# Side-chain replacements in a nanobody designed against RelG

The target is the bacterial toxin RelG: MVLYKILWKKSAEKDLKNIPHKLINRIIEVIDSLSKNPLPPRVRKITGSVNLYRLRIGDYRIIYEVNSNIKNVMIIYIRNRKDVYK

The starting nanobody is: EVQLVESGGGVVQPGGSLRLSCAASGFTISSKGMYWYRQAAGIERELIASIYSIGFIYYADSVKGRFTISRDNSENTMYLQMNSLRAEDTGLYYCVKIEYKDLYDFDGPPVEHWGQGTLVTVSS

The two are predicted to dock like this:
Amino acid sequence: MVLYKILWKKSAEKDLKNIPHKLINRIIEVIDSLSKNPLPPRVRKITGSVNLYRLRIGDYRIIYEVNSNIKNVMIIYIRNRKDVYK
Amino acid sequence: EVQLVESGGGVVQPGGSLRLSCAASGFTISSKGMYWYRQAAGIERELIASIYSIGFIYYADSVKGRFTISRDNSENTMYLQMNSLRAEDTGLYYCVKIEYKDLYDFDGPPVEHWGQGTLVTVSS
Repeated sequence: MVLYKILWKKSAEKDLKNIPHKLINRIIEVIDSLSKNPLPPRVRKITGSVNLYRLRIGDYRIIYEVNSNIKNVMIIYIRNRKDVYK
Repeated sequence: EVQLVESGGGVVQPGGSLRLSCAASGFTISSKGMYWYRQAAGIERELIASIYSIGFIYYADSVKGRFTISRDNSENTMYLQMNSLRAEDTGLYYCVKIEYKDLYDFDGPPVEHWGQGTLVTVSS
């Protein structure tokens, strides 16, 4: 029963301001749940990275870093899939 | 059973202050996102503030700098401190909790829990 500390880059905080309110609730609840389980179902590790992960929520992607040594999750940014080339 | 009970509404002059309370039962308020909405006559409900378990806070532009959302985990209660009140702040104020049966089932509708509302009237 070890909880991860959820940290936010300023860019990720700014990204939330541009997200529809209906989706913000879901995104925050998902992010909050990462403190108990940083690698939930449907997460994907970003190819070629050491500890970067991607979760899909509707049309948005949450990009975050997990450091299991110090038990930190860093939310890097939240992007609409339209803003990401395949 | 989830229940939300608002209190602290009343009549106040422009420039005055009020503190609204939302007493929660059936869940731990600090573990969930909580919301304040308001509704003026003839207008759709407006989200004005929210607070999340991770400390993230949102304010609508219409209230930013004048209203402060907070919670007291020992009382299982959320608050809305409203300062510099204006006539346009008049309305029924609701606290709201939104619940997801399966966080990763995006097709399912959320379950919304609304309080009964507390009336705020700003008049001279």

Every structure and effect here is predicted, and none is measured. Numbering is sequential along each chain, and residues belong to the binder unless marked as RelG's.

The nanobody sits across a RelG helix. CDR2 covers RelG Trp8, Leu16 and Ile28, CDR1 meets RelG Asn25 and Glu29, and CDR3 reaches RelG Arg26, Val30, Pro40 and Ile57. This design begins as the current lead, and replacements carry forward only when a variant takes its place.

## Ile54 to Trp, Leu103 to Asp

Ile54 touches RelG Ile6 and Trp8; Leu103 touches RelG Glu29 and Val30. After these replacements, is binding more or less avid?

Result: Far less avid, by prediction. No reliable pose emerges, but Trp may crowd its site and Asp may repel RelG Glu29.

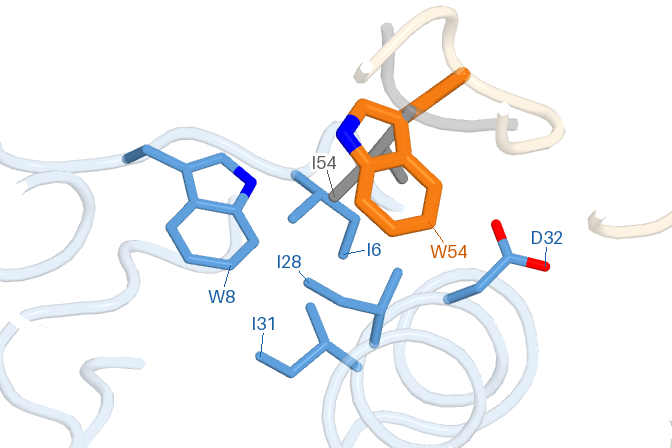
Ile54 to Trp near RelG Ile6 and Trp8, with the old side chain gray, the new orange and target residues blue. Dashes in these pictures mark polar contacts in a single prediction; only those that persist from model to model count as bonds in the text.

## Ser31 to Asn, Tyr52 to Asn

Ser31 has no lasting contact, while Tyr52 rests against RelG Ile28. Does this pair raise, lower or preserve binding?

Result: It lowers predicted binding. The pose is uncertain, though small, polar Asn52 plausibly covers the hydrophobic surface poorly.

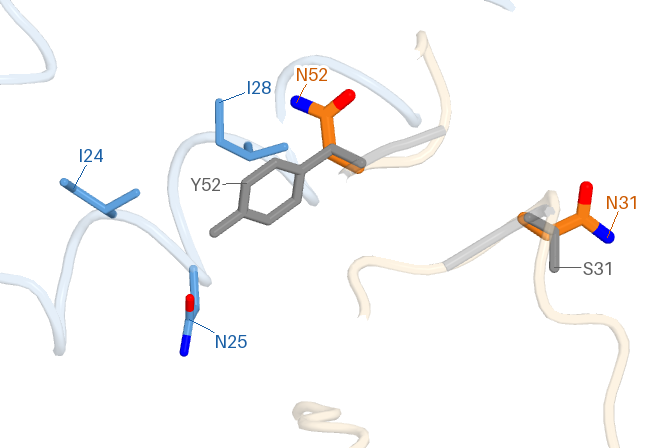
Tyr52 to Asn and Ser31 to Asn, overlaid on the earlier pose, near RelG Ile24, Asn25 and Ile28.

## Leu103 to Ser, Phe106 to Leu

Leu103 meets RelG Glu29 and Val30; Phe106 meets RelG Arg26 and Ile57. Does this variant weaken or strengthen the grip?

Result: Neither; the modelled grip is essentially unchanged. Ser103 grazes RelG Ser33, and a backbone hydrogen bond from Leu106 to RelG Arg26 may offset lost packing and bonds elsewhere.

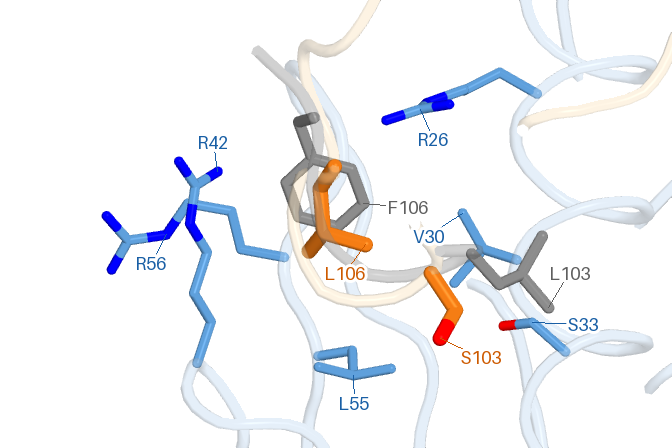
Phe106 to Leu and Leu103 to Ser near RelG Arg26 and Ser33, old binder overlaid on the new pose.

## Leu103 to Pro, Tyr104 to Asp

Both original residues touch RelG Val30, and Tyr104 also contacts RelG Pro40 and Arg42. Would this variant lose grip?

Result: No, its computed grip stays about the same. Pro103 meets RelG Ser33 and Asp104 meets RelG Pro41. Phe106 shifts onto RelG Val30, perhaps compensating.

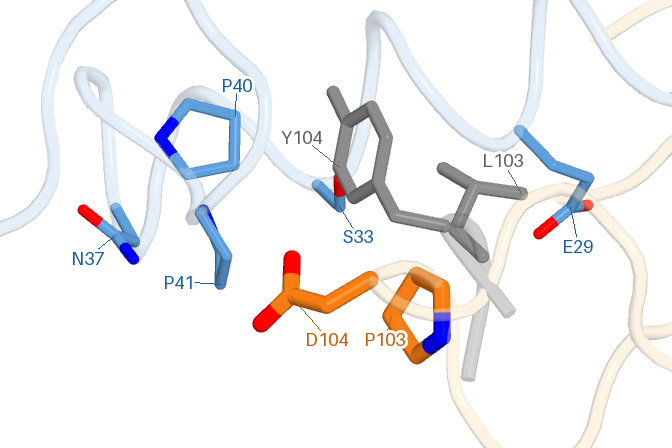
Tyr104 to Asp and Leu103 to Pro near RelG Ser33 and Pro41, old binder overlaid on the new pose.

## Ile54 to Met, Leu103 to Gly

Ile54 lies against RelG Ile6 and Trp8, Leu103 against RelG Glu29 and Val30. These replacements would impair recognition: true?

Result: Not true; predicted recognition holds steady. Flexible Met54 reaches RelG Trp8, Leu16 and Ile28, and Lys32 forms a salt bridge with RelG Glu29, possibly balancing the lost leucine.

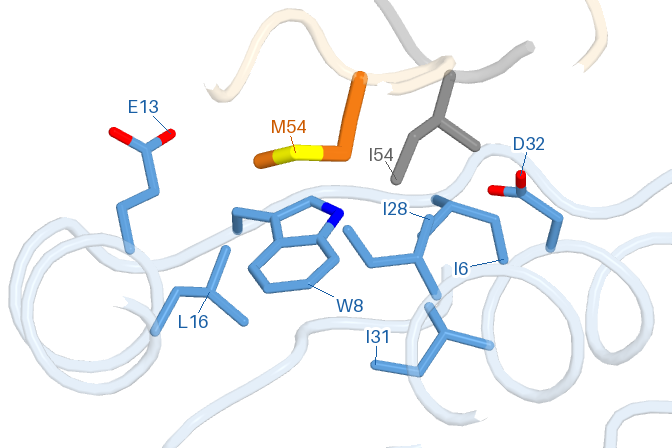
Ile54 to Met near RelG Trp8, Leu16 and Ile28.

## Tyr52 to Leu, Phe56 to Arg

Tyr52 covers RelG Ile28, and Phe56 covers RelG Leu16. Does the variant bind more or less avidly?

Result: Less avidly, the prediction suggests. Its placement is unresolved, but charged Arg probably suits this hydrophobic patch less than an aromatic ring does.

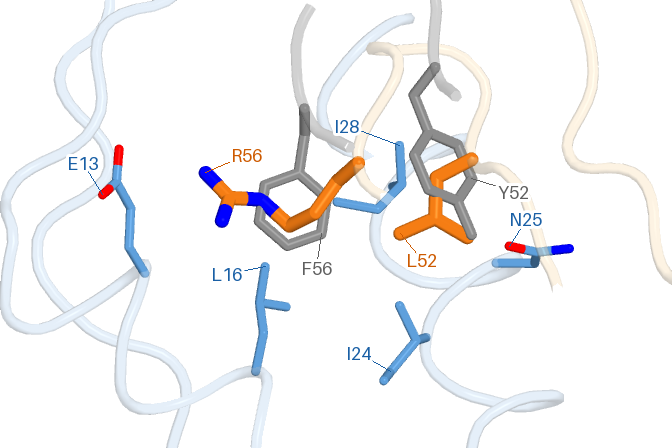
Tyr52 to Leu and Phe56 to Arg near RelG Leu16 and Ile28.

## Lys32 to Arg, Tyr100 to Trp

Lys32 brushes RelG Glu29, while Tyr100 spans RelG Asn25, Arg26 and Glu29. Is binding raised, lowered or preserved?

Result: Preserved, as modelled. Trp100 hydrogen-bonds to RelG Asn25 and leans on RelG Arg26, so another aromatic hydrogen-bond donor appears acceptable.

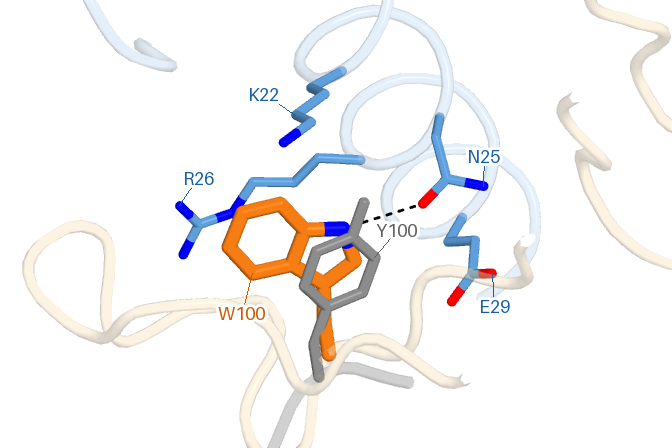
Tyr100 to Trp near RelG Asn25, Arg26 and Glu29.

## Phe56 to Arg, Tyr104 to His

Phe56 contacts RelG Leu16, and Tyr104 lies over RelG Val30 and Pro40. Do these replacements weaken or strengthen the grip?

Result: They greatly weaken the predicted grip, leaving no dependable pose. Arg56 again accompanies a loss, although His104 may contribute.

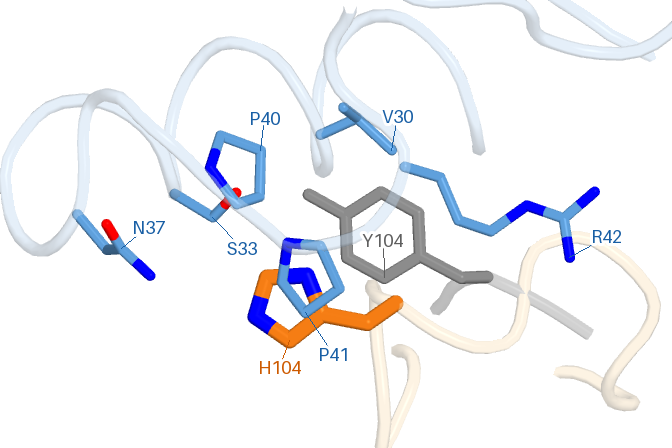
Tyr104 to His near RelG Val30, Pro40 and Arg42.

## Asp102 to Glu, Leu103 to Glu

Asp102 skims RelG Arg26; Leu103 sits against RelG Glu29 and Val30. Would this variant lose grip?

Result: Yes, its grip is expected to loosen. The new contacts are uncertain, but Glu103 could repel RelG Glu29.

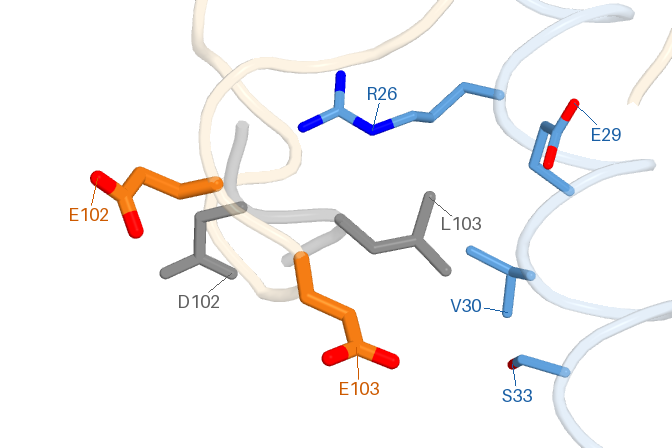
Leu103 to Glu and Asp102 to Glu, overlaid on the earlier pose, near RelG Arg26 and Glu29.

## Ile98 to Ala, Leu103 to Ser

Ile98 lightly contacts RelG Asn25 and Glu29; Leu103 covers RelG Glu29 and Val30. Recognition would suffer: true?

Result: True, predicted recognition is impaired, and the pose is unsettled. Since Ser103 is tolerated in an earlier variant, suspicion falls on Ala98, which may support CDR3 less well.

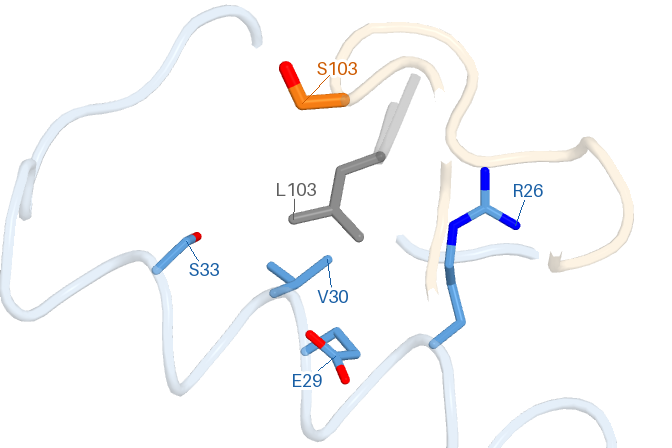
Leu103 to Ser, overlaid on the earlier pose, near RelG Glu29 and Val30.

## Ser53 to Ala, Tyr100 to Arg

Ser53 hydrogen-bonds to RelG Asp32, and Tyr100 to the backbone of RelG Arg26. Is binding more or less avid afterward?

Result: Far less avid, as computed, with no trustworthy pose. Both hydroxyls disappear, and Arg100 may repel RelG Arg26, but the effects cannot be separated.

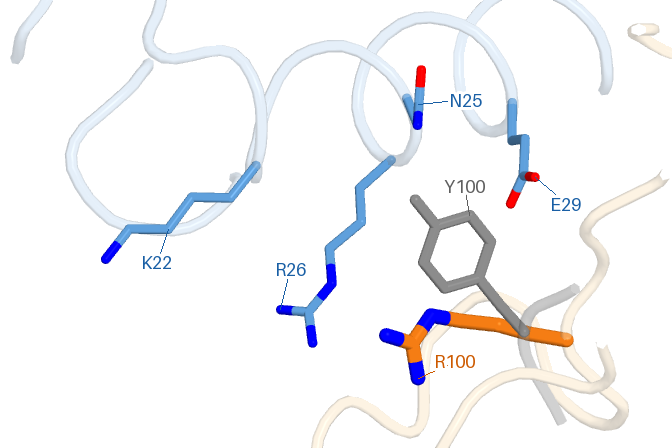
Tyr100 to Arg near RelG Lys22, Arg26 and Glu29.

## Tyr104 to Phe, Pro110 to Glu

Tyr104 contacts RelG Val30, Pro40 and Arg42, whereas Pro110 has no consistent partner. Does this pair raise, lower or preserve binding?

Result: It raises predicted binding, and the variant becomes the current lead. Phe104 keeps those contacts, Glu110 just reaches RelG Arg26, and Phe56 adds RelG Lys17. A less polar ring, charge attraction or both may help.

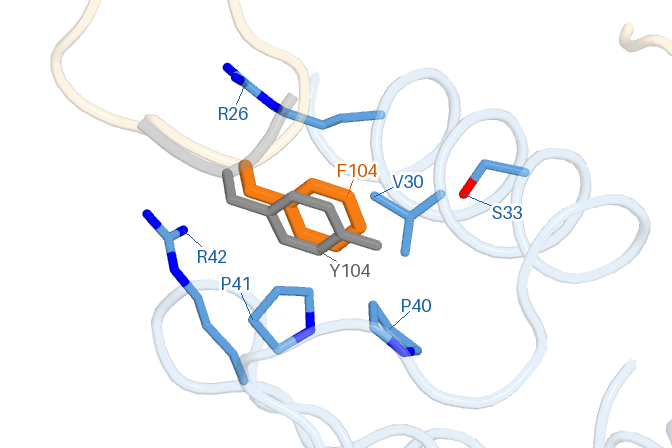
Tyr104 to Phe near RelG Val30, Pro40 and Arg42.

## Leu103 to Ser, Phe106 to Leu, revisited

In the current lead, Leu103 covers RelG Glu29 and Val30 and bonds through its backbone to RelG Arg26. Phe106 touches RelG Arg26 and Ile57. Does the pair now weaken or strengthen the grip?

Result: It weakens the modelled grip. Leu106 retains both partners, but Ser103 makes only glancing contacts, the likelier cost. A pair that is neutral in one background need not be so in another.

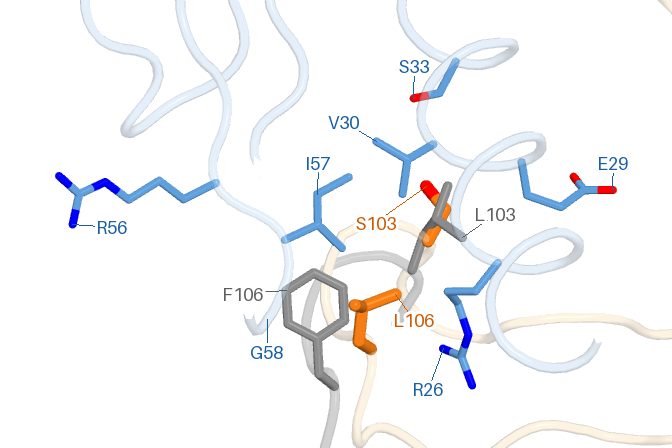
Phe106 to Leu and Leu103 to Ser near RelG Arg26, Val30 and Ile57.

## Leu103 to Gln, Phe104 to Ser

Together, Leu103 and Phe104 cover RelG Glu29, Val30 and Pro40. Would this variant lose grip?

Result: Yes, its predicted grip loosens sharply. Gln103 hydrogen-bonds to RelG Glu29, while Ser104 only grazes RelG Arg42. Lost hydrophobic cover and lost backbone bonds from Asp102 and Asp105 to RelG Arg26 probably outweigh the gains.

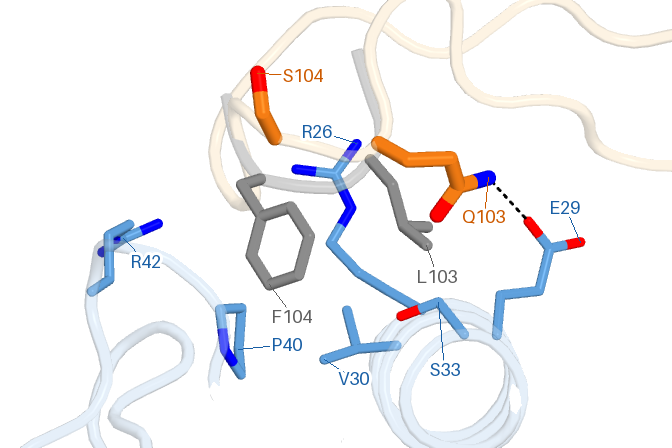
Phe104 to Ser and Leu103 to Gln near RelG Glu29, Val30 and Arg42.

## Tyr35 to Leu, Tyr52 to Met

Tyr35 touches RelG Asn25. Tyr52 covers RelG Ile24, Asn25 and Ile28 and hydrogen-bonds to RelG His21's backbone. Recognition would be impaired: true?

Result: True, and severely so in the prediction. Leu35 loses steady contact, and Met52 keeps only RelG Asn25 and Ile28. The tyrosines' reach and the Tyr52 hydroxyl may both matter.

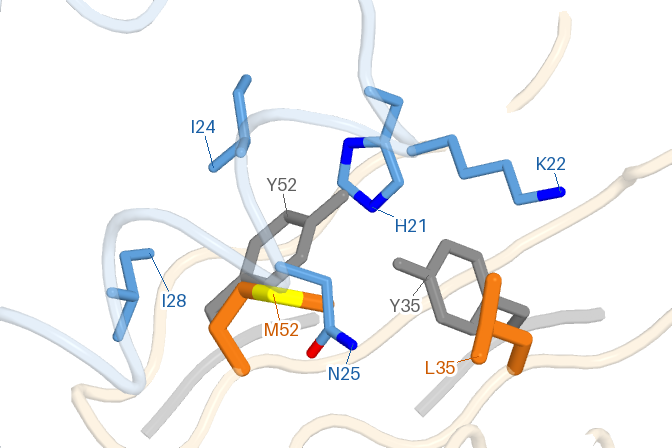
Tyr52 to Met and Tyr35 to Leu near RelG His21, Asn25 and Ile28.

## Gly33 to Ala, Tyr58 to Leu

Gly33's backbone bonds to RelG Asn25, and Tyr58 rests on RelG His21. Does the variant bind more or less avidly?

Result: Much less avidly, by computation. Ala33 meets RelG Glu29, while Leu58 leaves RelG His21 and merely brushes RelG Ile24 and Ile28. The added methyl may disturb a close fit, or the ring may be missed.

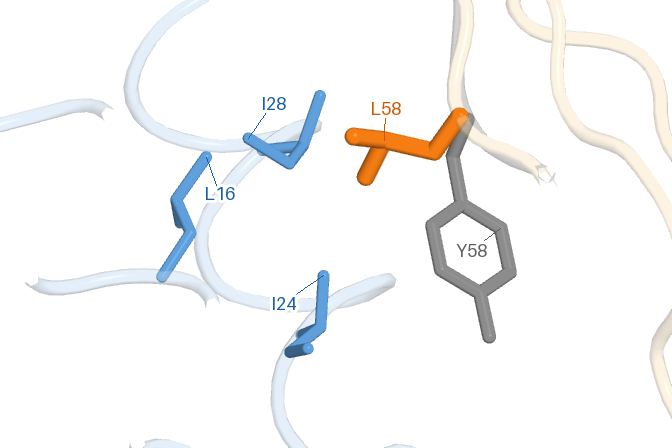
Tyr58 to Leu near RelG Ile24 and Ile28, old binder overlaid on the new pose.

## Lys32 to Arg, Ile54 to Val

Lys32 skims RelG Glu29, and Ile54 nestles against RelG Trp8 and Ile28. Is binding raised, lowered or preserved?

Result: Predicted binding falls steeply. Arg32 has no stable partner, Val54 shifts to RelG Ile6 and Asp32, and Gly33 and Tyr100 lose hydrogen bonds. Arg32 is tolerated earlier, in another background, so the shorter Val is the likelier cause.

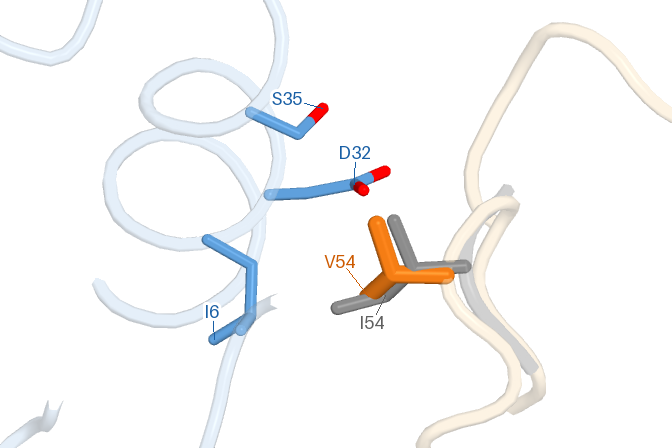
Ile54 to Val near RelG Ile6 and Asp32, old binder overlaid on the new pose.

## Asp102 to Gln, Phe106 to Pro

Asp102's backbone bonds to RelG Arg26, and Phe106 lies against RelG Arg26 and Ile57. Does this variant weaken or strengthen the grip?

Result: It strengthens the predicted grip and becomes the current lead. Gln102 keeps the backbone bond, and Pro106 fits against RelG Ile57 and Gly58. Proline may stiffen the loop favorably, though neither replacement is tested alone.

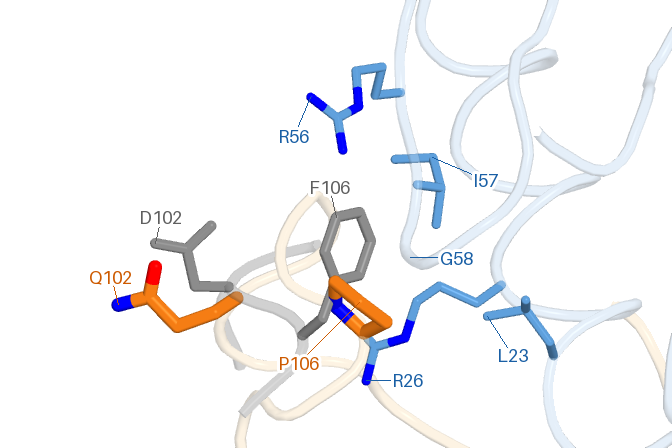
Phe106 to Pro and Asp102 to Gln near RelG Arg26, Ile57 and Gly58.

## What does RelG want from a binder?

The best design overall carries Asp102 to Gln, Tyr104 to Phe, Phe106 to Pro and Pro110 to Glu: EVQLVESGGGVVQPGGSLRLSCAASGFTISSKGMYWYRQAAGIERELIASIYSIGFIYYADSVKGRFTISRDNSENTMYLQMNSLRAEDTGLYYCVKIEYKQLFDPDGPEVEHWGQGTLVTVSS

It is predicted to bind far better than the start, with moderate confidence in the interface.

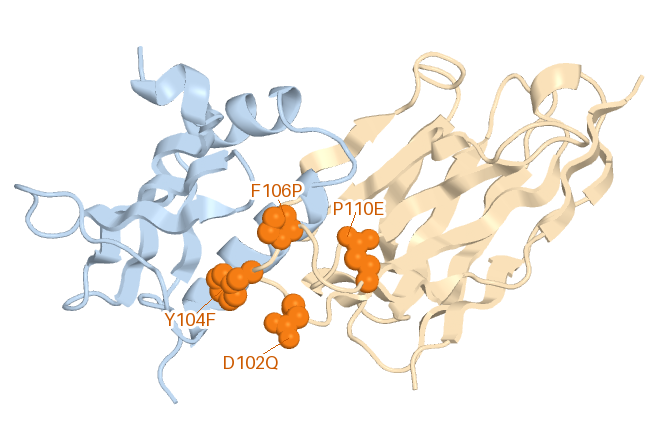
The final complex, with RelG pale blue, the binder pale orange and changed side chains as orange spheres.

The predictions favor hydrophobic cover on both sides of the helix. On one side, aromatic Tyr52 and Phe56, with Ile or perhaps Met at 54, cover RelG Trp8, Leu16, Ile24 and Ile28. On the other, Leu103, Phe104 and Pro106 cover RelG Val30, Pro40 and Ile57.

They also favor keeping Gly33, Tyr35 and Tyr58, along with hydrogen-bonding Ser53 and Tyr100. In the final model, Lys32 pairs with RelG Glu29, while Glu110 and the CDR3 backbone hold RelG Arg26.

Because replacements come in pairs, individual blame is tentative, but the predictions disfavor acids at 103, Arg at 56 or 100, Trp or Val at 54, Ala at 98, and losing the ring at 52.